# Fitting a nanobody to an archaeal Mrr-like domain

A surface rich in lysine poses a chemical problem: each side chain ends in a charge that prefers water, yet carries it on a greasy stem. Our target, an archaeal restriction system protein containing an Mrr-like N-terminal domain, presents lysine-rich helices beside strands bearing methionine, proline and tryptophan. A nanobody has to accommodate both surfaces.

Target sequence: MPRDNEVKLIAKLLLERLANMDKWGGAHSELKRVAKSLPLYIRETAKGKKQINQAVKLLLNQRFLLMKPSTGEWHVSLNPSMKKEIMDFIEENDKEDYKI

Starting nanobody: QVQLQESGGGLVQAGGSLRLSCAASGNTDLIIIMGWYRQAPGKERELVASIILDSTTYYADSVKGRFTISRDNAKNTVYLQMNSLKPEDTAVYYCAAEEFSGSGISFKDEEAYDYWGQGTQVTVSS

Predicted complex (target, then binder):
């Protein structure tokens, strides 16, 4: 089973959640809140929690996410400079749904 | 499963500089957040600086502009460059690391961190 695909699906969900909330650049949200918006079958298992962490790391390394410390929490937004790449990533992983 | 080892502490005169290092070993793949805490005699441990991977940083107000945190992800090492040191910076400095799992605990709260080093003494003489 391709484990990259499962992590990439979670990464896509995180990007979609932020996009649906219109969180770009200076419009940021608590990362823990975004993670808690993921489906229970992902966020309530040890495997799923590890994959969420891997997805966040992937997105940070690709510079798709901007991070900001605020009110004692890490906040996150989509990088507007990477909008095309973010939307391409969402489309690439949306057309071939992966099971988790 | 993660071990943190600090180095670079010592005695320095006010106005001087020190560079602390913290090497992480073991199961480091899930470590996203690393930081430095310090504890002066008779005081509670306080967050000095934090870094996400090798880019986004946070600093306590008392050290902004004087201290710089950085991270070498290839070496799994975080650094604290401390410039313009003052006697009030005298403390034991601890390296800490957190797996980013969405714990809900503030990154300023020491309970947010899963792994801790043994500490390294920094003494700033007047």
């Amino acid at each position: 089973m391709p484990r990259d695909n499962e992590v990439k699906l979670i990464a896509k969900l995180l990007l979609e959640r932020l996009a649906n909330m219109d969180k770009w650049g200076g419009a940021h949200s608590e990362l823990k809140r975004v993670a808690k918006s993921l489906p229970l079958y992902i966020r309530e298992t040890a495997k799923g929690k590890k994959q969420i962490n891997q997805a966040v790391k992937l997105l940070l390394n690709q510079r798709f996410l901007l991070m900001k410390p605020s009110t004692g929490e890490w906040h996150v937004s989509l990088n507007p400079s990477m909008k095309k790449e973010i939307m391409d990533f969402i489309e690439e992983n949306d057309k071939e749904d992966y099971k988790i | 499963q993660v071990q943190l080892q600090e180095s670079g502490g010592g005695l320095v005169q006010a106005g001087g500089s020190l560079r602390l290092s913290c090497a992480a070993s073991g199961n480091t793949d899930l470590i996203i957040i690393m930081g430095w805490y310090r504890q002066a005699p008779g005081k509670e441990r306080e967050l000095v600086a934090s870094i996400i991977l090798d880019s986004t940083t946070y600093y306590a107000d008392s050290v902004k502009g004087r201290f710089t945190i950085s991270r070498d992800n290839a070496k799994n090492t975080v650094y604290l460059q401390m410039n313009s040191l003052k006697p009030e910076d005298t403390a034991v400095y601890y390296c800490a690391a957190e797996e980013f799992s969405g714990s809900g605990i503030s990154f300023k709260d020491e309970e947010a961190y899963d792994y801790w080093g043994q500490g390294t003494q920094v003494t700033v003489s007047s």

All structures here are predicted, and every binding outcome is computed from them rather than measured. Each mutant is compared with the baseline, the best design so far. Numbering runs sequentially along each chain, and residues belong to the nanobody unless marked as the target's.

## CDR3 and its neighbours across the site

With leucine in place of Phe100, predicted binding is essentially unaffected, so the baseline stays. In CDR3, the phenylalanine rests on target Leu31, whereas leucine meets target Ala35 and Ile52 as the pose shifts. One hydrophobic contact seems to substitute for another.

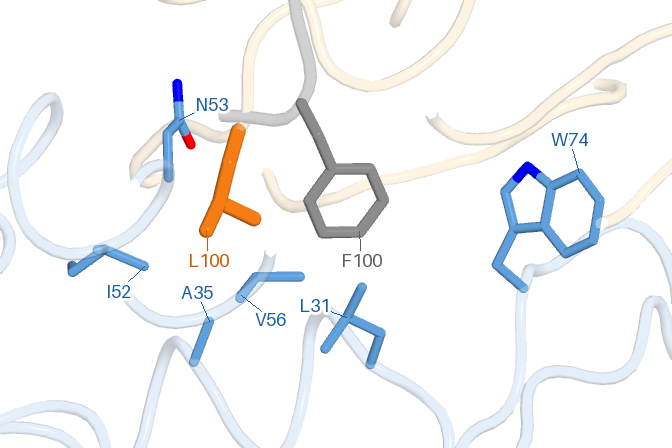
Leucine (orange) in place of Phe100 (gray), with target Leu31, Ala35 and Ile52 in blue. Only one of the repeated predictions is pictured each time, with dashes for its possible hydrogen bonds; the text follows the consensus of the predictions, so the two can differ.

If the binder takes glutamine in place of Ile32 and methionine in place of Thr57, it is expected to bind less strongly. Ile32 in CDR1 lies against target Asn53, while Thr57 in CDR2 only grazes target Pro69. The mutant cannot be placed reliably, and neither replacement can be blamed alone.

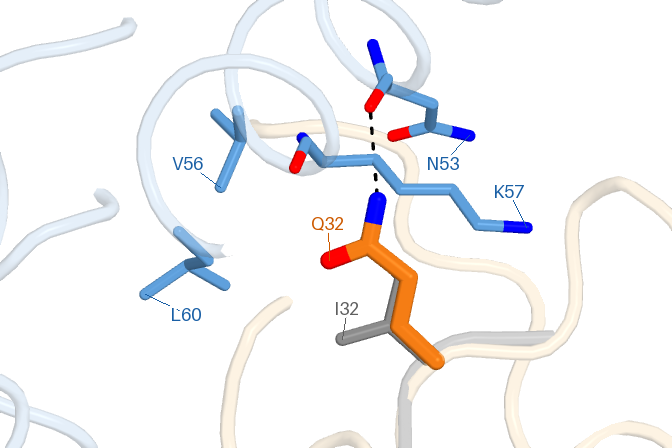
Glutamine in place of Ile32, with target Asn53, Val56, Lys57 and Leu60.

Our model estimates that isoleucine in place of Ser106 greatly diminishes binding. This CDR3 serine hydrogen-bonds to the backbone of target Gly72, in a loop. Isoleucine is bulkier and has no hydroxyl, which may explain why no dependable pose emerges.

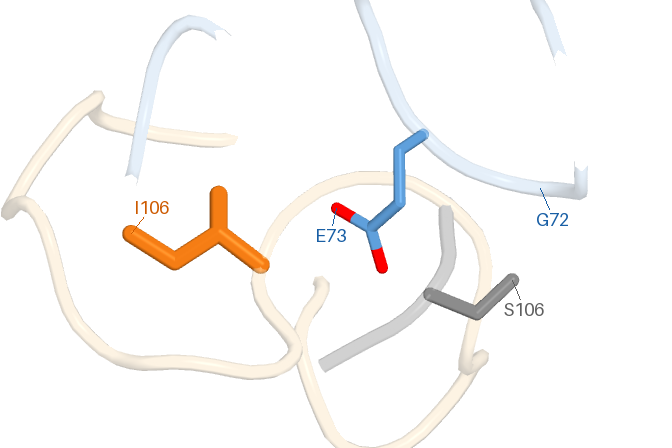
Isoleucine in place of Ser106, overlaid on the earlier pose beside target Gly72 and Glu73.

Should methionine in place of Gly104 and aspartate in place of Ser106 be adopted, the target is predicted to be held more weakly. The original residues hydrogen-bond to target Lys32 and Gly72, respectively. Either bond could suffer, but the mutant's placement is too uncertain to tell.

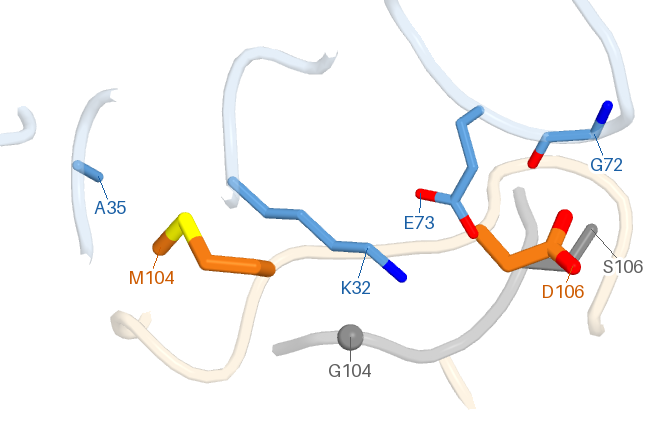
Methionine in place of Gly104 and aspartate in place of Ser106, overlaid on the earlier pose near target Lys32 and Gly72.

## CDR2 and the target's strands

The form with glycine in place of Thr56 and serine in place of Gly104 is modelled on a par with the baseline. Position 56 in CDR2 largely lets go of target Met67 and Trp74, and position 104 loses its bond to target Lys32. New packing between Ile105 and target Leu31 may compensate.

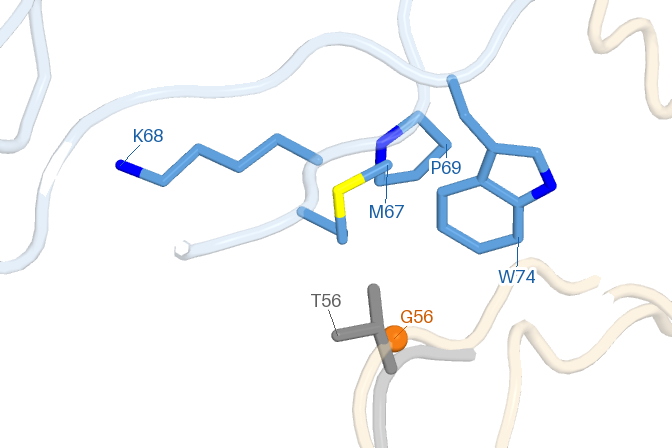
Glycine in place of Thr56, with target Met67 and Trp74.

The mutant with arginine in place of Leu30 and threonine in place of Ile52 is predicted to grip about as tightly. Position 30 in CDR1 moves from target Lys50 to Asn53, while the smaller Thr52 preserves the CDR2 contacts with target Met67 and Trp74. The starting design remains the baseline.

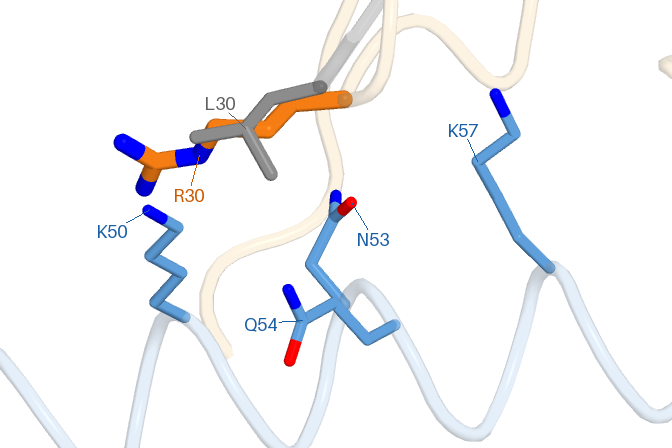
Arginine in place of Leu30, with target Lys50 and Asn53.

## CDR3 on the helices, CDR2 on the strands

With leucine in place of Ser101, predicted binding is better, and this mutant becomes the baseline. Serine has no steady partner, but leucine reaches target Leu31 and Lys32, plausibly using the lysine's hydrocarbon stem. Other contacts rearrange too: Asp29 trades a backbone bond to target Lys57 for a salt bridge with target Lys50.

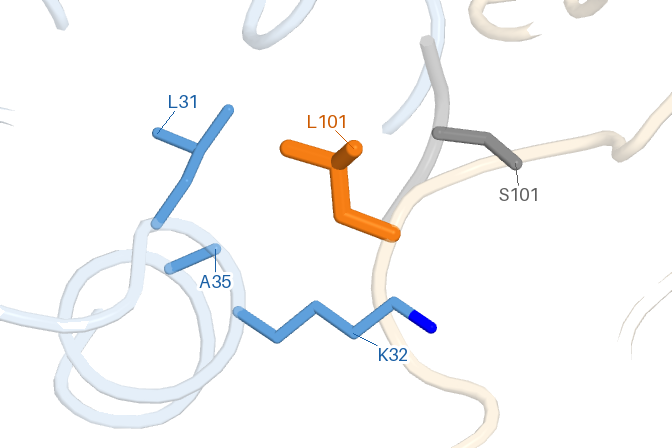
Leucine in place of Ser101, with target Leu31, Lys32 and Ala35.

If this binder receives proline in place of Tyr58 and alanine in place of Ser106, it is expected to bind less strongly. The pair removes a ring resting on target Pro69 and the hydroxyl bonded to target Gly72. No reliable pose results, and either loss could be responsible.

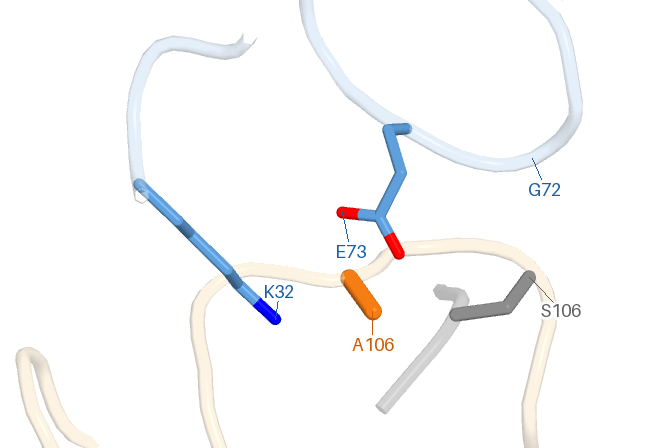
Alanine in place of Ser106, overlaid on the earlier pose near target Lys32, Gly72 and Glu73.

Our model estimates that proline in place of Phe100 sharply diminishes binding. In this baseline, the phenylalanine leans on target Lys49 and Ile52. Proline offers less reach and restricts the backbone, so it may distort CDR3, though there is no trustworthy pose to confirm this.

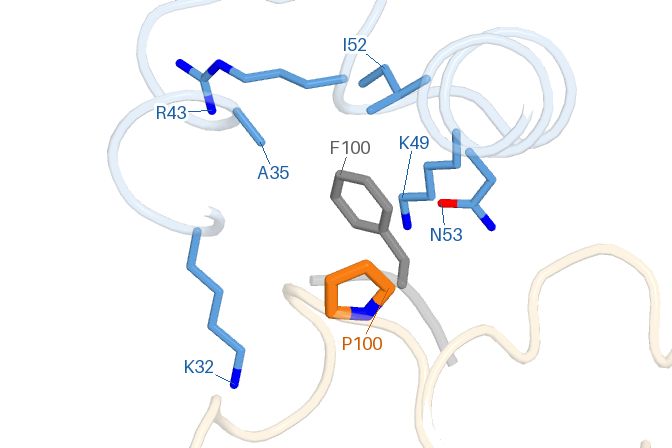
Proline in place of Phe100, overlaid on the earlier pose near target Lys49 and Ile52.

Should phenylalanine be adopted in place of Ser50, the predicted hold on the target becomes far weaker. This CDR2 serine just brushes target Trp74. The mutant finds no convincing placement, perhaps because there is too little room for a ring.

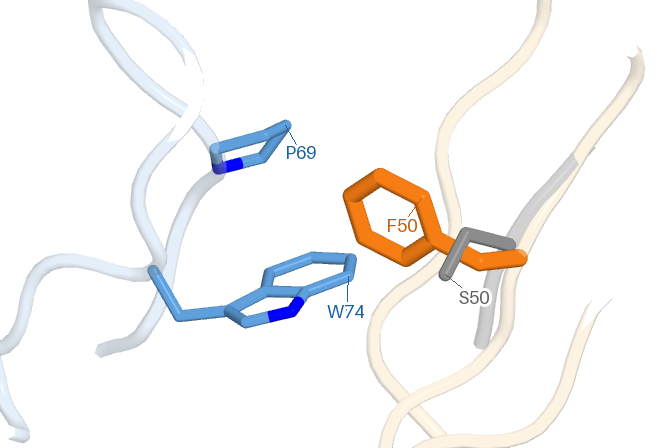
Phenylalanine in place of Ser50, overlaid on the earlier pose beside target Pro69 and Trp74.

The form with leucine in place of Phe100, now alongside Leu101, is predicted to outperform the baseline and is carried forward. Position 100 leaves target Lys49 and Ile52 for target Leu31, Lys32 and Ala35, and its backbone hydrogen-bonds to that Lys32. Asn27 also gains a bond to target Lys50, although Asp29 loses its salt bridge. The same replacement is neutral beside Ser101, so a neutral result can be worth revisiting once a neighbour changes.

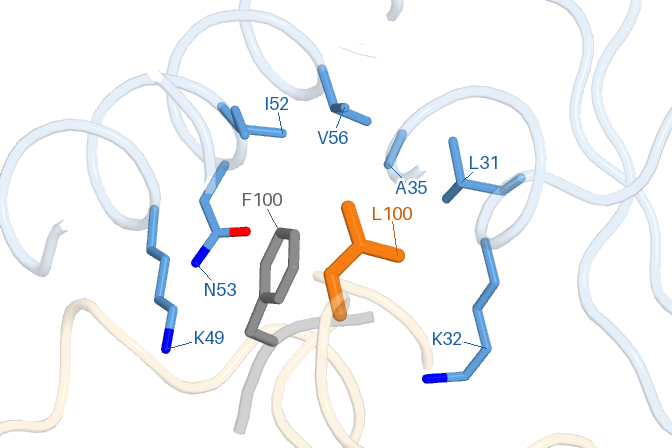
Leucine in place of Phe100, with target Leu31, Lys32, Ala35, Lys49 and Ile52.

## CDR1 and CDR2 at target Asn53 and Trp74

The mutant with aspartate in place of Thr56 is modelled to grip less tightly. It still touches target Met67 and Trp74, but the backbones of Glu99 and Leu100 lose their bonds to target Lys32. A charge may be costly against this nonpolar patch, even on a lysine-rich target.

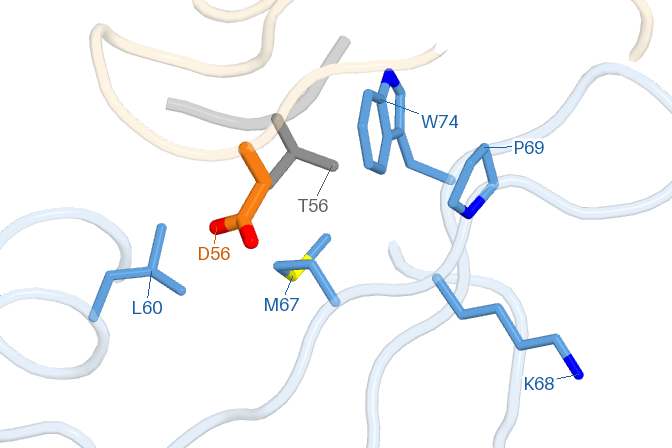
Aspartate in place of Thr56, with target Met67, Lys68 and Trp74.

With proline in place of Ser50, computed binding is worse. Proline makes fuller contact with target Trp74 than serine does, so the contacts do not explain the decline. Strain in the nanobody's own strand is one possibility.

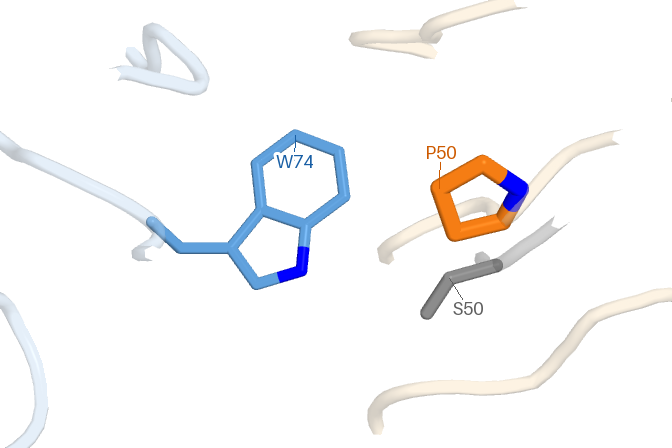
Proline in place of Ser50, beside target Trp74.

If the binder carries isoleucine in place of Leu30, it is expected to bind less strongly. Leucine lies along target Lys49 and Lys50, whereas isoleucine offers only a backbone bond to target Asn53. The Asp29 salt bridge returns, but hydrogen bonds to target Lys50 and Lys32 disappear elsewhere. Since the side chains are isomers, shape is the likely issue.

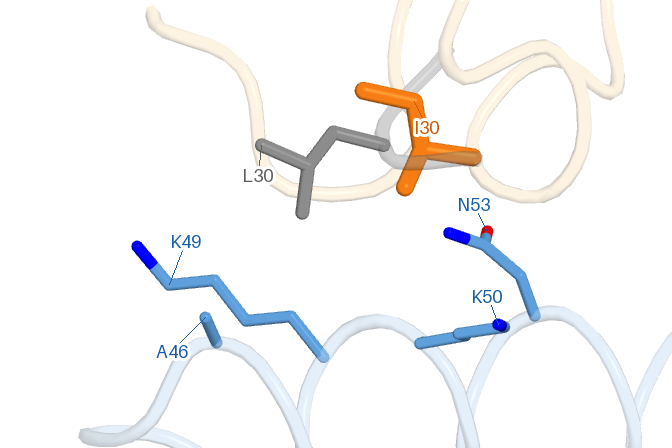
Isoleucine in place of Leu30, with target Lys49, Lys50 and Asn53.

Our model estimates that threonine in place of Ile33, together with tryptophan in place of Tyr58, boosts binding, and both enter the baseline. Thr33 in CDR1 keeps the packing against target Trp74 and adds a hydrogen bond to it. Trp58 in CDR2 meets target Pro69 as tyrosine did, with a broader ring system. Either could help, and their contributions cannot be separated.

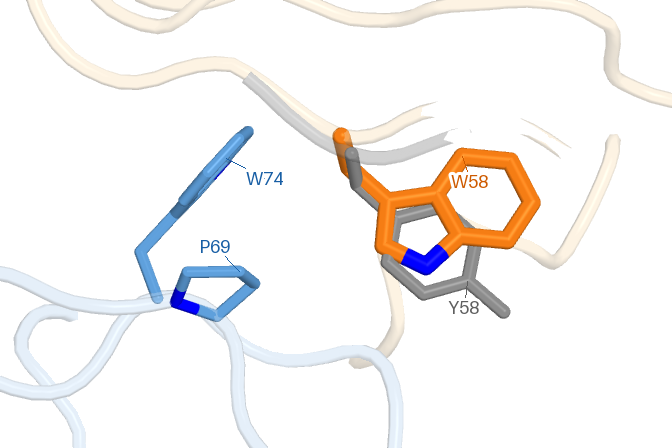
Tryptophan in place of Tyr58, with target Pro69 and Trp74.

## CDR3 from helix to loop

Should alanine be adopted in place of Leu101, the target is predicted to be held much more weakly. By now the leucine spans target Ala35, Lys36 and Arg43. Alanine touches only target Lys49, and hydrogen bonds to target Lys32 and Lys50 vanish elsewhere, suggesting that the larger side chain steadies the wider interface.

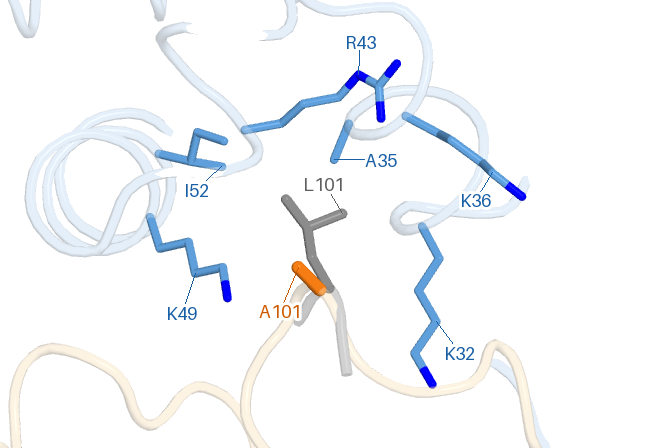
Alanine in place of Leu101, with target Ala35, Lys36, Arg43 and Lys49.

The form with serine in place of Leu30 and glycine in place of Leu101 performs far worse than the baseline in the predictions. Ser30 keeps a backbone bond to target Asn53 but gives up target Lys49 and Lys50, while Gly101 has no lasting contact. This fits the alanine result, although both replacements may contribute.

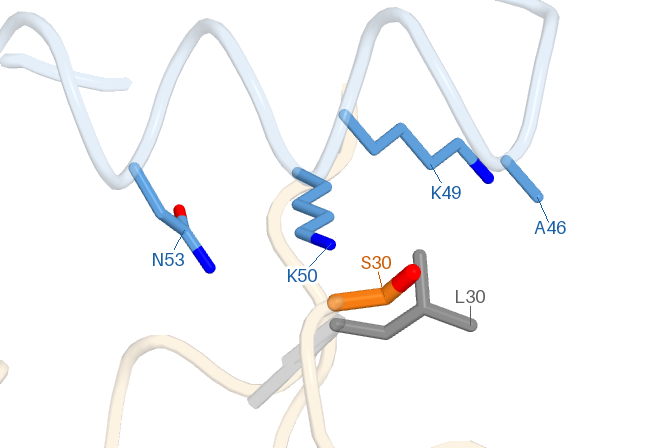
Serine in place of Leu30, with target Lys49, Lys50 and Asn53.

The mutant with serine in place of Thr56 and threonine in place of Phe107 is predicted to grip far less tightly. Ser56 retains target Trp74 but loses target Met67. Phe107 nestles among target Pro69, Gly72, Glu73 and Trp74 and bonds backbone to backbone with that glycine, while threonine keeps none of this. Losing the ring probably matters more, though it is not tested alone.

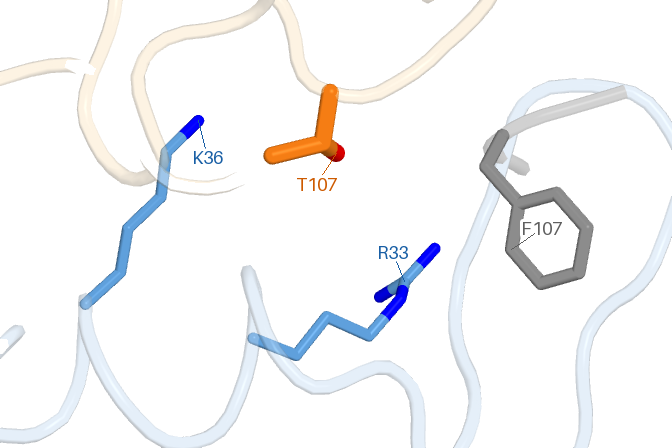
Threonine in place of Phe107, with the old binder overlaid on the new pose near target Arg33 and Lys36.

## The whole interface

The best design combines Thr33, Trp58, Leu100 and Leu101. It is predicted to bind far better than the starting nanobody, and its interface is modelled with confidence.

Final sequence: QVQLQESGGGLVQAGGSLRLSCAASGNTDLIITMGWYRQAPGKERELVASIILDSTTWYADSVKGRFTISRDNAKNTVYLQMNSLKPEDTAVYYCAAEELLGSGISFKDEEAYDYWGQGTQVTVSS

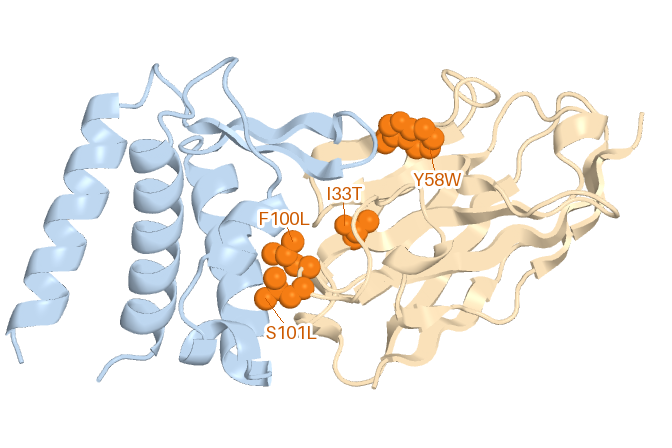
The final complex, with the target pale blue, the nanobody pale orange and side chains that differ from the start as orange spheres.

On the helices, the predictions favor aliphatic packing supported by hydrogen bonds. Leu100 and Leu101 cover the patch around target Lys32 and Ala35, Glu98 pairs with that lysine's charge, and Leu30 lies on target Lys49 and Lys50 while the CDR1 backbone bonds to target Asn53.

On the strands and loop, they favor aromatic rings at 58 and 107 around target Pro69, threonine at 33 (tested only with Trp58), and a small hydroxyl-bearing serine at 106 beside target Gly72. Positions 52 and 56 appear to tolerate some smaller, uncharged residues. The predictions argue against shrinking Leu101, isoleucine at 30, aspartate at 56, bulk at 50 or 106, and proline at 50 or 100.